Target, a dual specificity protein phosphatase family protein from Chloroflexota: MCAKGQNLLAWVEERLYAAGGEHIPATWADFADSTGIGAILHLSGGGPEPFLGPTPRRFLWLRVEDEKLAGMEDRRLAAEFIHASLEAGEKVLLHSTEGRHRTRWAYVAYGLYVGRKLSRVLREAAEKPWLAPYHTDRDLWRAFQEHSKAVRLN

Starting binder, a nanobody (VHH): QVQLVESGGGSVQAGGSLRLSCAASGVTISNLFMGWFRQAPGKQREFVAAIESDGDSTYYADSVKGRFTITRDNAKNTMYLQMDSLKPEDTAVYYCNADDESNDNPDSDYWGQGTQVTVSS

The two are predicted to dock like this:
């Protein structure tokens, strides 16, 4: 937990982070310099807050207000962006208004996209850094898992 | 060594039926998430149907809902795909897939060699 107004940045896994709050767009230049983060997946129903300072090297905004309404294409785009950014050597920020439900949704999409087991990914999504039960539609995730499996090159 | 062997493919006229089997050896399917995929020439492989290890939860691609039925028989260590009301668009090589959900190794997926299904007009 940060003290006295510091940005909260949750570690998800190597080079993958989650956060929320309007302060990150407002202080982007300093935030990027201090963390080395160069890729942002921003998840919001409205337009993103302006990220002040140098443009992030990689940026994707997905209009996801409610994860239950997000479709297969949104899940694929989120997962592909995360994967491609990590493969390009970037540190990746999953960012949403509160940095909780939608950043967790994006993490699950990424894990399934790269071939991790559904039970593992859902367990991890309930543990760290979110530390809360994940109430999600398992059937939708199964559909996404099977679609990803069908097109995965091996 | 784990093997999945598909059988039951063949040629049939549109409107006909076929039943595919996926017999597993070297592994017990009772704890596996299993499914069928298909690939037509020149097309990307696509999901067809899947079944949870408990046998009660099934999933189908929109293109086959109501026509195909996936089942499992743990006693025979075999999964099935009943394909009814077949259409020429169902022509493809059908692959069996099994996934051990208790194993976090991403290379623990098993694939069969495929069986050809041909549906003529």
């Amino acid at each position: 937990m940060c003290a006295k107004g510091q940005n909260l940045l949750a570690w998800v896994e190597e080079r993958l982070y989650a956060a929320g709050g309007e302060h990150i767009p407002a202080t982007w230049a300093d935030f990027a310099d201090s963390t080395g983060i160069g890729a942002i997946l921003h998840l919001s129903g409205g337009g993103p807050e302006p990220f002040l300072g140098p443009t992030p090297r990689r940026f994707l905004w997905l209009r996801v207000e409610d994860e239950k309404l997000a479709g297969m294409e949104d899940r694929r785009l989120a997962a592909e962006f995360i994967h491609a950014s990590l493969e390009a050597g970037e540190k990746v920020l999953l960012h949403s208004t509160e940095g909780r439900h939608r950043t967790r949704w994006a993490y699950v999409a990424y894990g399934l996209y790269v071939g991790r087991k559904l039970s593992r990914v859902l367990r991890e999504a309930a543990e760290k850094p979110w530390l809360a039960p994940y109430h999600t539609d398992r059937d939708l995730w199964r559909a996404f898992q099977e679609h990803s499996k069908a097109v995965r090159l091996n | 060594q784990v093997q999945l062997v598909e059988s039951g493919g063949g040629s049939v006229q549109a409107g006909g039926s076929l039943r595919l089997s996926c017999a597993a050896s070297g592994v017990t399917i009772s704890n596996l998430f299993m499914g069928w995929f298909r690939q037509a020439p020149g097309k990307q492989r696509e999901f067809v149907a899947a079944i949870e290890s408990d046998g009660d939860s099934t999933y189908y691609a929109d293109s086959v809902k109501g026509r195909f039925t996936i089942t499992r028989d743990n006693a025979k260590n075999t999964m099935y795909l009943q394909m009814d009301s077949l259409k020429p668009e169902d022509t493809a090589v059908y692959y069996c897939n099994a996934d051990d959900e208790s194993n976090d190794n991403p290379d623990s997926d098993y694939w069969g060699q495929g069986t050809q299904v041909t549906v003529s007009s």

The site is largely helical and rich in basic residues. Binder Asp99 forms salt bridges with target Lys117 and Lys149, while binder Glu52 and Glu101 pair with target Arg142. The binder's Phe33, Phe37, Phe47, Tyr59 and Trp111 lie along the target stretch from Asp139 to Ala150.

All structures and binding outcomes here come from computation rather than experiment. Numbering is sequential along each chain, not by an antibody scheme. Each mutant is built on and compared with the parent sequence, the best design at that point.

## Mutant 1: p.Asp100Tyr

Calculations indicate that p.Asp100Tyr strongly disfavors complex formation. Asp100, in CDR3, only grazes target Lys117, yet the tyrosine mutant cannot be placed reliably on the target. Lost negative charge or an altered loop shape may be responsible, but the contacts alone do not explain it.

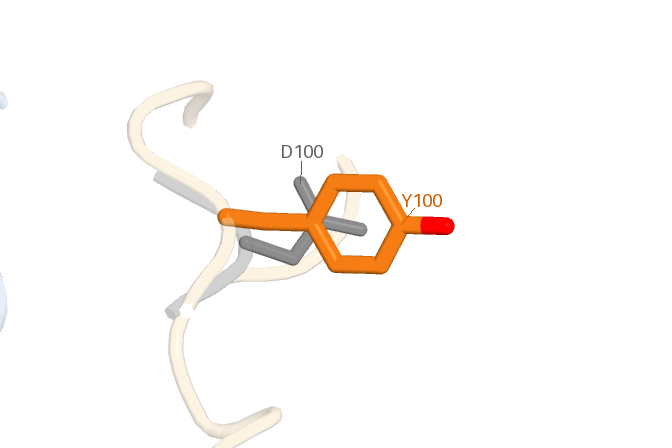
The p.Asp100Tyr edit, with the old side chain gray and the new one orange; target residues, blue in other close-ups, are too distant to be drawn. These views use one predicted model apiece and draw its polar contacts as dashes; the text goes by what most predictions agree on, which may be fewer bonds.

## Mutant 2: p.Phe33Trp

Introducing p.Phe33Trp brings a steep decline in predicted binding. Phe33, in CDR1, rests against target Arg142 and Glu146, whereas tryptophan leaves no dependable model of the complex. The larger ring probably does not fit against this helix.

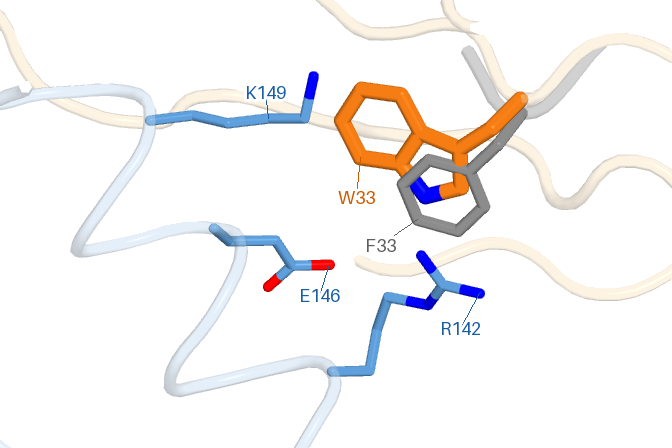
The p.Phe33Trp edit beside target Arg142, Glu146 and Lys149.

## Mutant 3: p.Asp99Arg + p.Ser108Val

The predicted affinity of p.Asp99Arg + p.Ser108Val sinks far below that of the parent sequence. In CDR3, Asp99 bridges target Lys117 and Lys149, and Ser108 hydrogen-bonds to Lys117; the mutant finds no convincing binding position. Arginine would bring positive charge between the lysines and valine lacks a hydroxyl, so either edit could be responsible.

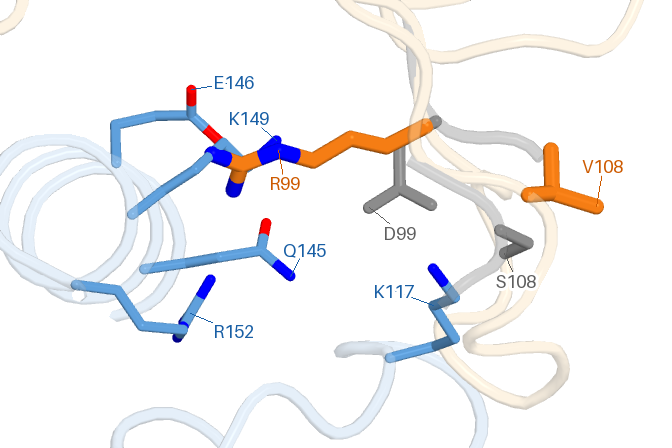
The p.Asp99Arg + p.Ser108Val mutant laid onto the earlier pose, with target Lys117, Gln145, Glu146, Lys149 and Arg152.

## Mutant 4: p.Phe33Trp + p.Ser108Leu

The pair p.Phe33Trp + p.Ser108Leu yields a binder expected to grip the target far less firmly than the parent sequence. Phe33's packing against target Arg142 and Glu146 and Ser108's hydrogen bond to target Lys117 give way to an uncertain complex. Tryptophan alone already has this effect, so the leucine's contribution is unknown.

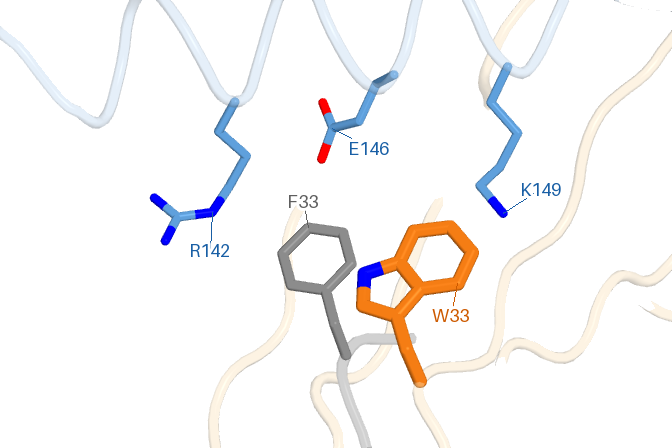
The p.Phe33Trp edit of this mutant, with target Arg142, Glu146 and Lys149.

## Mutant 5: p.Asn105Leu

If the binder takes on p.Asn105Leu, its engagement with the target is predicted to be enhanced. At this CDR3 position, asparagine and leucine alike make only marginal contact with target Lys117. The gains appear at binder Asp107, which acquires a backbone-to-backbone hydrogen bond with target Gly115, along with packing and a salt bridge to target Arg152. Leucine may therefore act indirectly, by changing how CDR3 settles against these target loops. This mutant becomes the parent sequence.

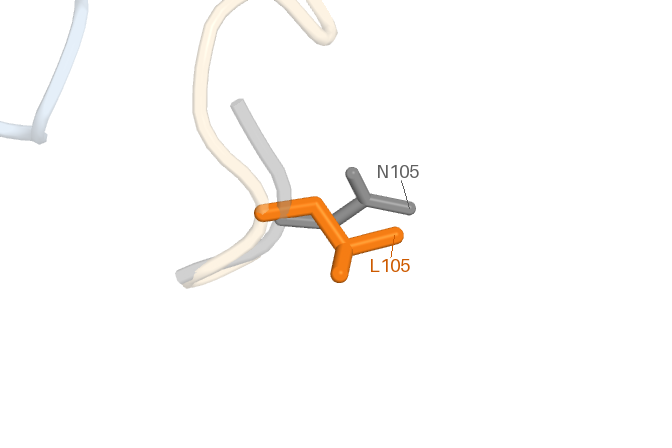
The p.Asn105Leu edit, with no target residue near enough to be drawn.

## Mutant 6: p.Asn97Phe

By calculation, p.Asn97Phe heavily disfavors the complex. Asn97, at the start of CDR3, hydrogen-bonds to target Lys149, and with phenylalanine no credible bound arrangement emerges. The ring cannot replace that bond and may also crowd the lysine.

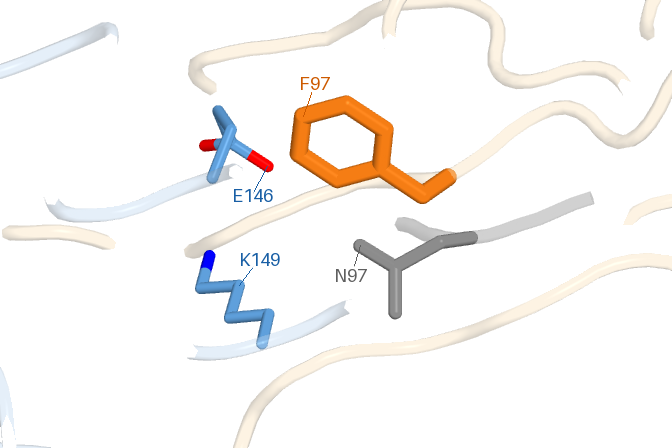
The p.Asn97Phe edit near target Glu146 and Lys149.

## Mutant 7: p.Asp104Leu + p.Asp107Leu

Introducing p.Asp104Leu + p.Asp107Leu into CDR3 improves predicted binding. Leu104 keeps the aspartate's backbone hydrogen bond and packing with target Arg120. Leu107 gives up the salt bridge to target Arg152 but still lies against it, keeps the backbone bond to target Gly115 and adds packing there. Nonpolar contact appears to offset the lost charge pair, although this mutant cannot divide the credit between its edits. Both join Leu105 in the parent sequence.

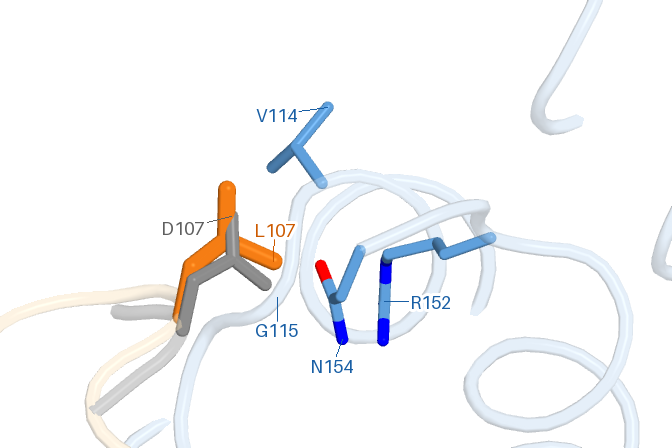
The p.Asp107Leu edit among target Val114, Gly115, Arg152 and Asn154.

## Mutant 8: p.Leu107Pro

The modelled affinity of p.Leu107Pro falls far below that of the parent sequence. Leu107 engages target Gly115 and Arg152, whereas proline holds no lasting contact. Binder Pro106 also loses its packing against target Arg116, although binder Ala50 gains contact with target Glu146. Proline has no backbone NH and restricts the chain, which plausibly costs the hydrogen bond to Gly115.

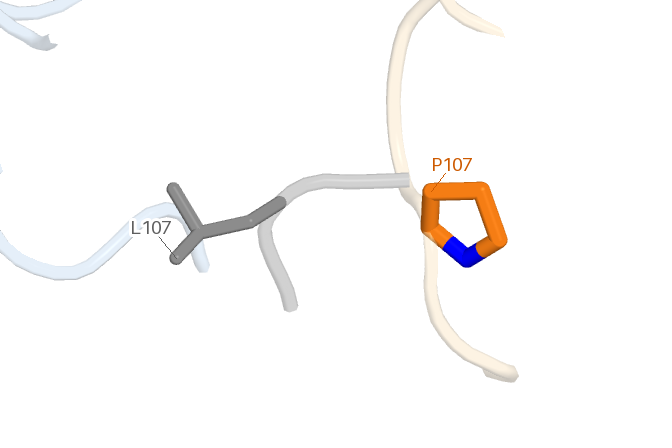
The p.Leu107Pro edit, with the old binder laid onto the new pose and no target residue close enough to draw.

## Mutant 9: p.Asp99Asn + p.Ser108Val

The combination p.Asp99Asn + p.Ser108Val yields a binder predicted to hold the target much less firmly. No trustworthy complex is obtained. Asparagine has nearly the shape of Asp99 but cannot form its salt bridges to target Lys117 and Lys149, suggesting that charge matters. Valine also removes the hydroxyl that bonds to Lys117, however, so the cause is not isolated.

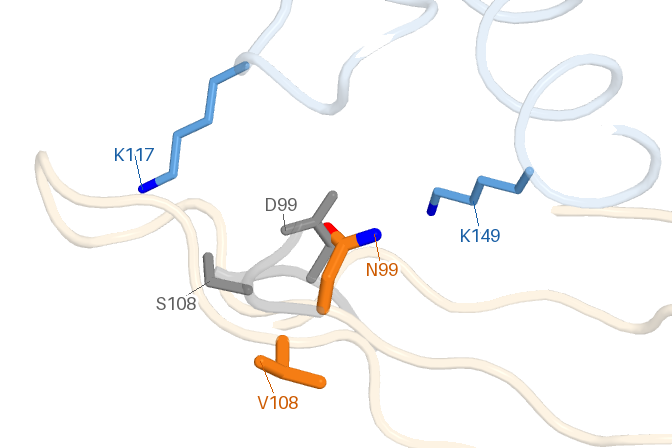
The p.Asp99Asn + p.Ser108Val edits with target Lys117 and Lys149.

## Mutant 10: p.Asp99Ile

If the binder takes on p.Asp99Ile, its engagement is expected to be severely impaired. A branched hydrocarbon replaces the carboxylate that pairs with target Lys117 and Lys149, and the binder's position becomes ill-defined. Ser108 is intact here, so this edit at position 99 is enough by itself, probably because the lysines lose their shared counter-charge.

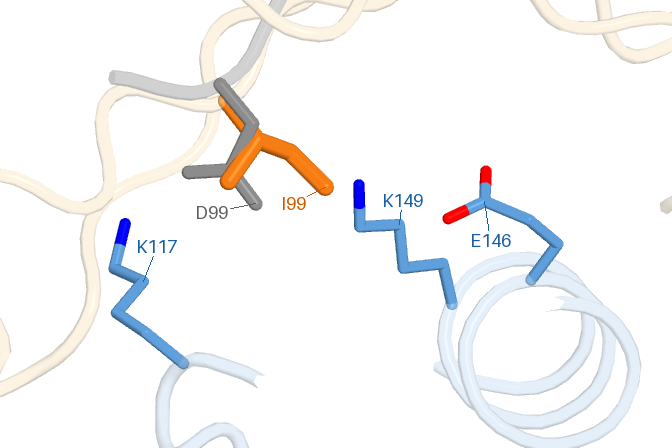
The p.Asp99Ile mutant laid onto the earlier pose, with target Lys117, Glu146 and Lys149.

## Mutant 11: p.Pro106Ser

Calculations indicate that p.Pro106Ser disfavors complex formation. Pro106, in CDR3, sits against target Arg116, while serine merely brushes target Lys117. Binder Leu107 moves from target Gly115 to Arg116, losing its backbone hydrogen bond, and a backbone bond to Lys117 passes from binder Asp100 to Ser108. Proline's rigidity may keep the loop in a more favorable alignment.

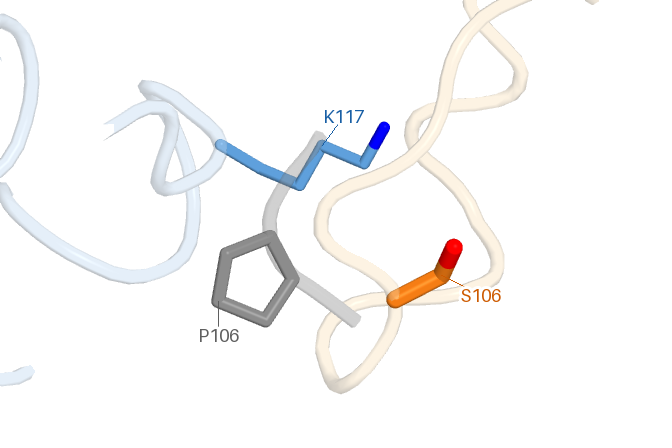
The p.Pro106Ser edit near target Lys117, with the old binder laid onto the new pose.

## Mutant 12: p.Asn97Gln + p.Ser108Gln

Introducing p.Asn97Gln + p.Ser108Gln produces a large decline in computed binding. Gln97 retains the hydrogen bond to target Lys149 and adds packing, but Gln108 loses serine's bond to target Lys117 and finds no stable partner. Binder Asp100, Pro106 and Leu107 lose contacts with target Lys117, Arg116 and Arg152, respectively, and binder Asp99 comes close to the like-charged target Glu146. One or both longer side chains seem to displace CDR3.

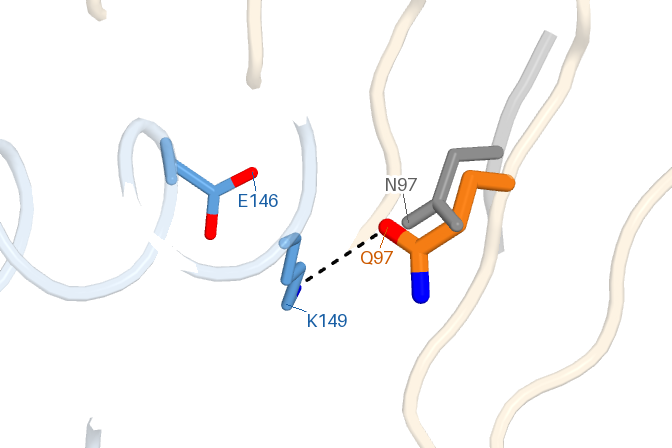
The p.Asn97Gln edit beside target Glu146 and Lys149.

## Mutant 13: p.Leu107Asn

The predicted affinity of p.Leu107Asn stays about level with that of the parent sequence. Asparagine keeps the backbone bond to target Gly115 and the packing against target Arg152, to which it adds a hydrogen bond; binder Asp109 also gains a salt bridge with that arginine. Packing is lost against Gly115 and between binder Pro106 and target Arg116. These changes appear to cancel, and the parent sequence keeps Leu107.

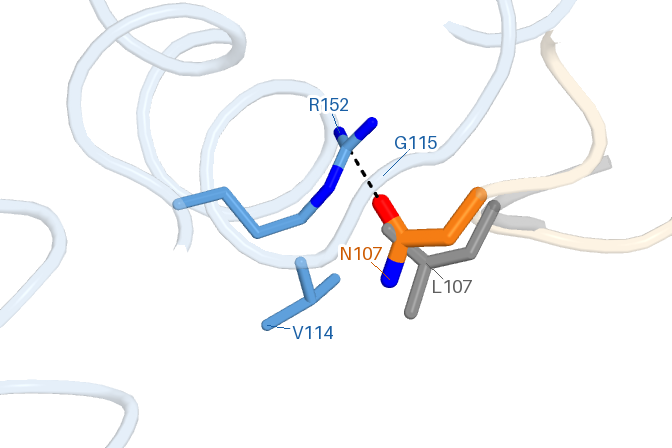
The p.Leu107Asn edit with target Val114, Gly115 and Arg152.

## Mutant 14: p.Leu107Asp

The reversion p.Leu107Asp yields a binder modelled to grip less firmly than the parent sequence. Aspartate keeps the backbone bond to target Gly115 and restores the salt bridge to target Arg152, but loses packing against both. This isolates a benefit of leucine over aspartate. Together with the asparagine result, it suggests that close packing matters more here than complementary charge.

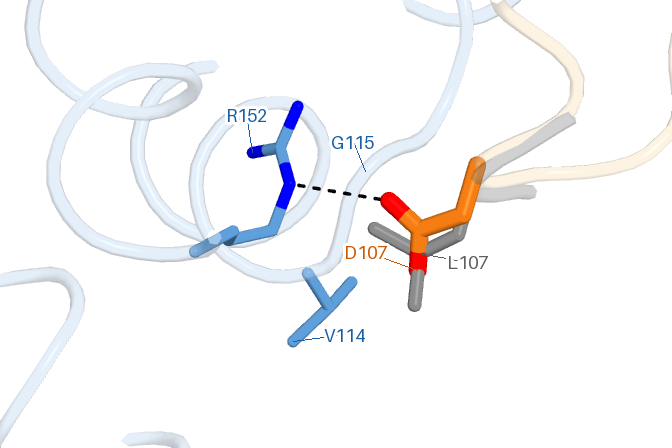
The p.Leu107Asp edit with target Val114, Gly115 and Arg152.

## Mutant 15: p.Leu107Ile + p.Ser108Gly

If the binder takes on p.Leu107Ile + p.Ser108Gly, its predicted engagement is greatly impaired. Isoleucine still touches target Gly115 but loses the backbone bond there and the contact with target Arg152. Glycine only skims target Lys117, to which serine hydrogen-bonds. Binder Asp100 and Pro106 also lose their contacts with target Lys117 and Arg116, respectively. Isoleucine's branching near the backbone, glycine's flexibility or both may unsettle the loop.

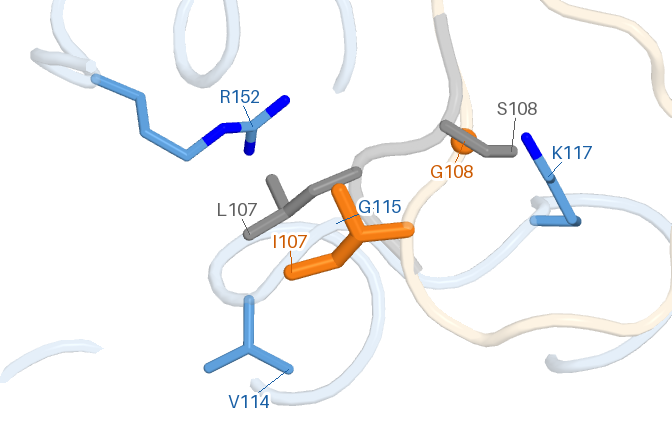
The p.Leu107Ile + p.Ser108Gly edits among target Val114, Gly115, Lys117 and Arg152.

## Final design and target preferences

The best design carries p.Asp104Leu + p.Asn105Leu + p.Asp107Leu. It is predicted to bind far better than the starting nanobody, with moderate confidence in the modelled interface.

Final sequence: QVQLVESGGGSVQAGGSLRLSCAASGVTISNLFMGWFRQAPGKQREFVAAIESDGDSTYYADSVKGRFTITRDNAKNTMYLQMDSLKPEDTAVYYCNADDESNLLPLSDYWGQGTQVTVSS

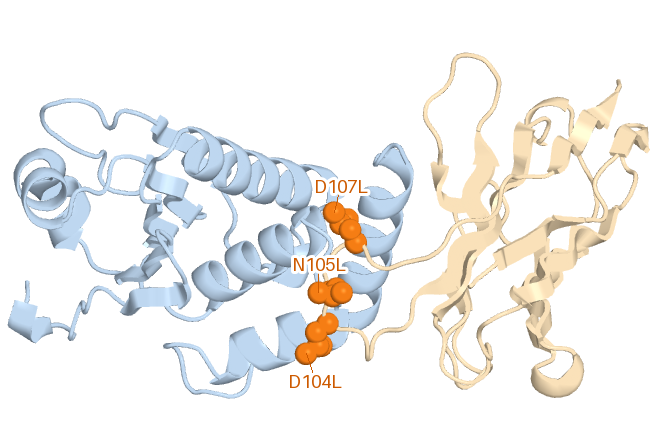
The whole final complex, with the target pale blue, the binder pale orange and side chains that differ from the start as orange spheres.

The predictions favor a binder that meets target Lys117 and Lys149 with an acidic side chain at position 99 and compact hydrogen-bonding ones at 97 and 108. Against the target helix bearing Arg142 and Glu146, they prefer phenylalanine to tryptophan at binder position 33. The binder's aromatic Phe37, Phe47, Tyr59 and Trp111, acidic Glu52 and Glu101, and framework Gln44 and Arg45 also carry the modelled interface, although no edit tests them.

Despite the site's positive charge, the predictions favor a nonpolar stretch at binder positions 104 to 107. It has leucine at 105, proline at 106 and, at 107, a leucine or asparagine that lies against target Arg152 while its backbone bonds to target Gly115. Leu104 is accommodated beside target Arg120, but its own contribution is not isolated. The predictions argue against removing the charge at binder position 99, placing aromatic rings at 97 or 100, putting serine at 106, or putting proline or aspartate at 107. Every mutant that replaces Ser108 is also predicted to bind far worse, though always in company with another edit.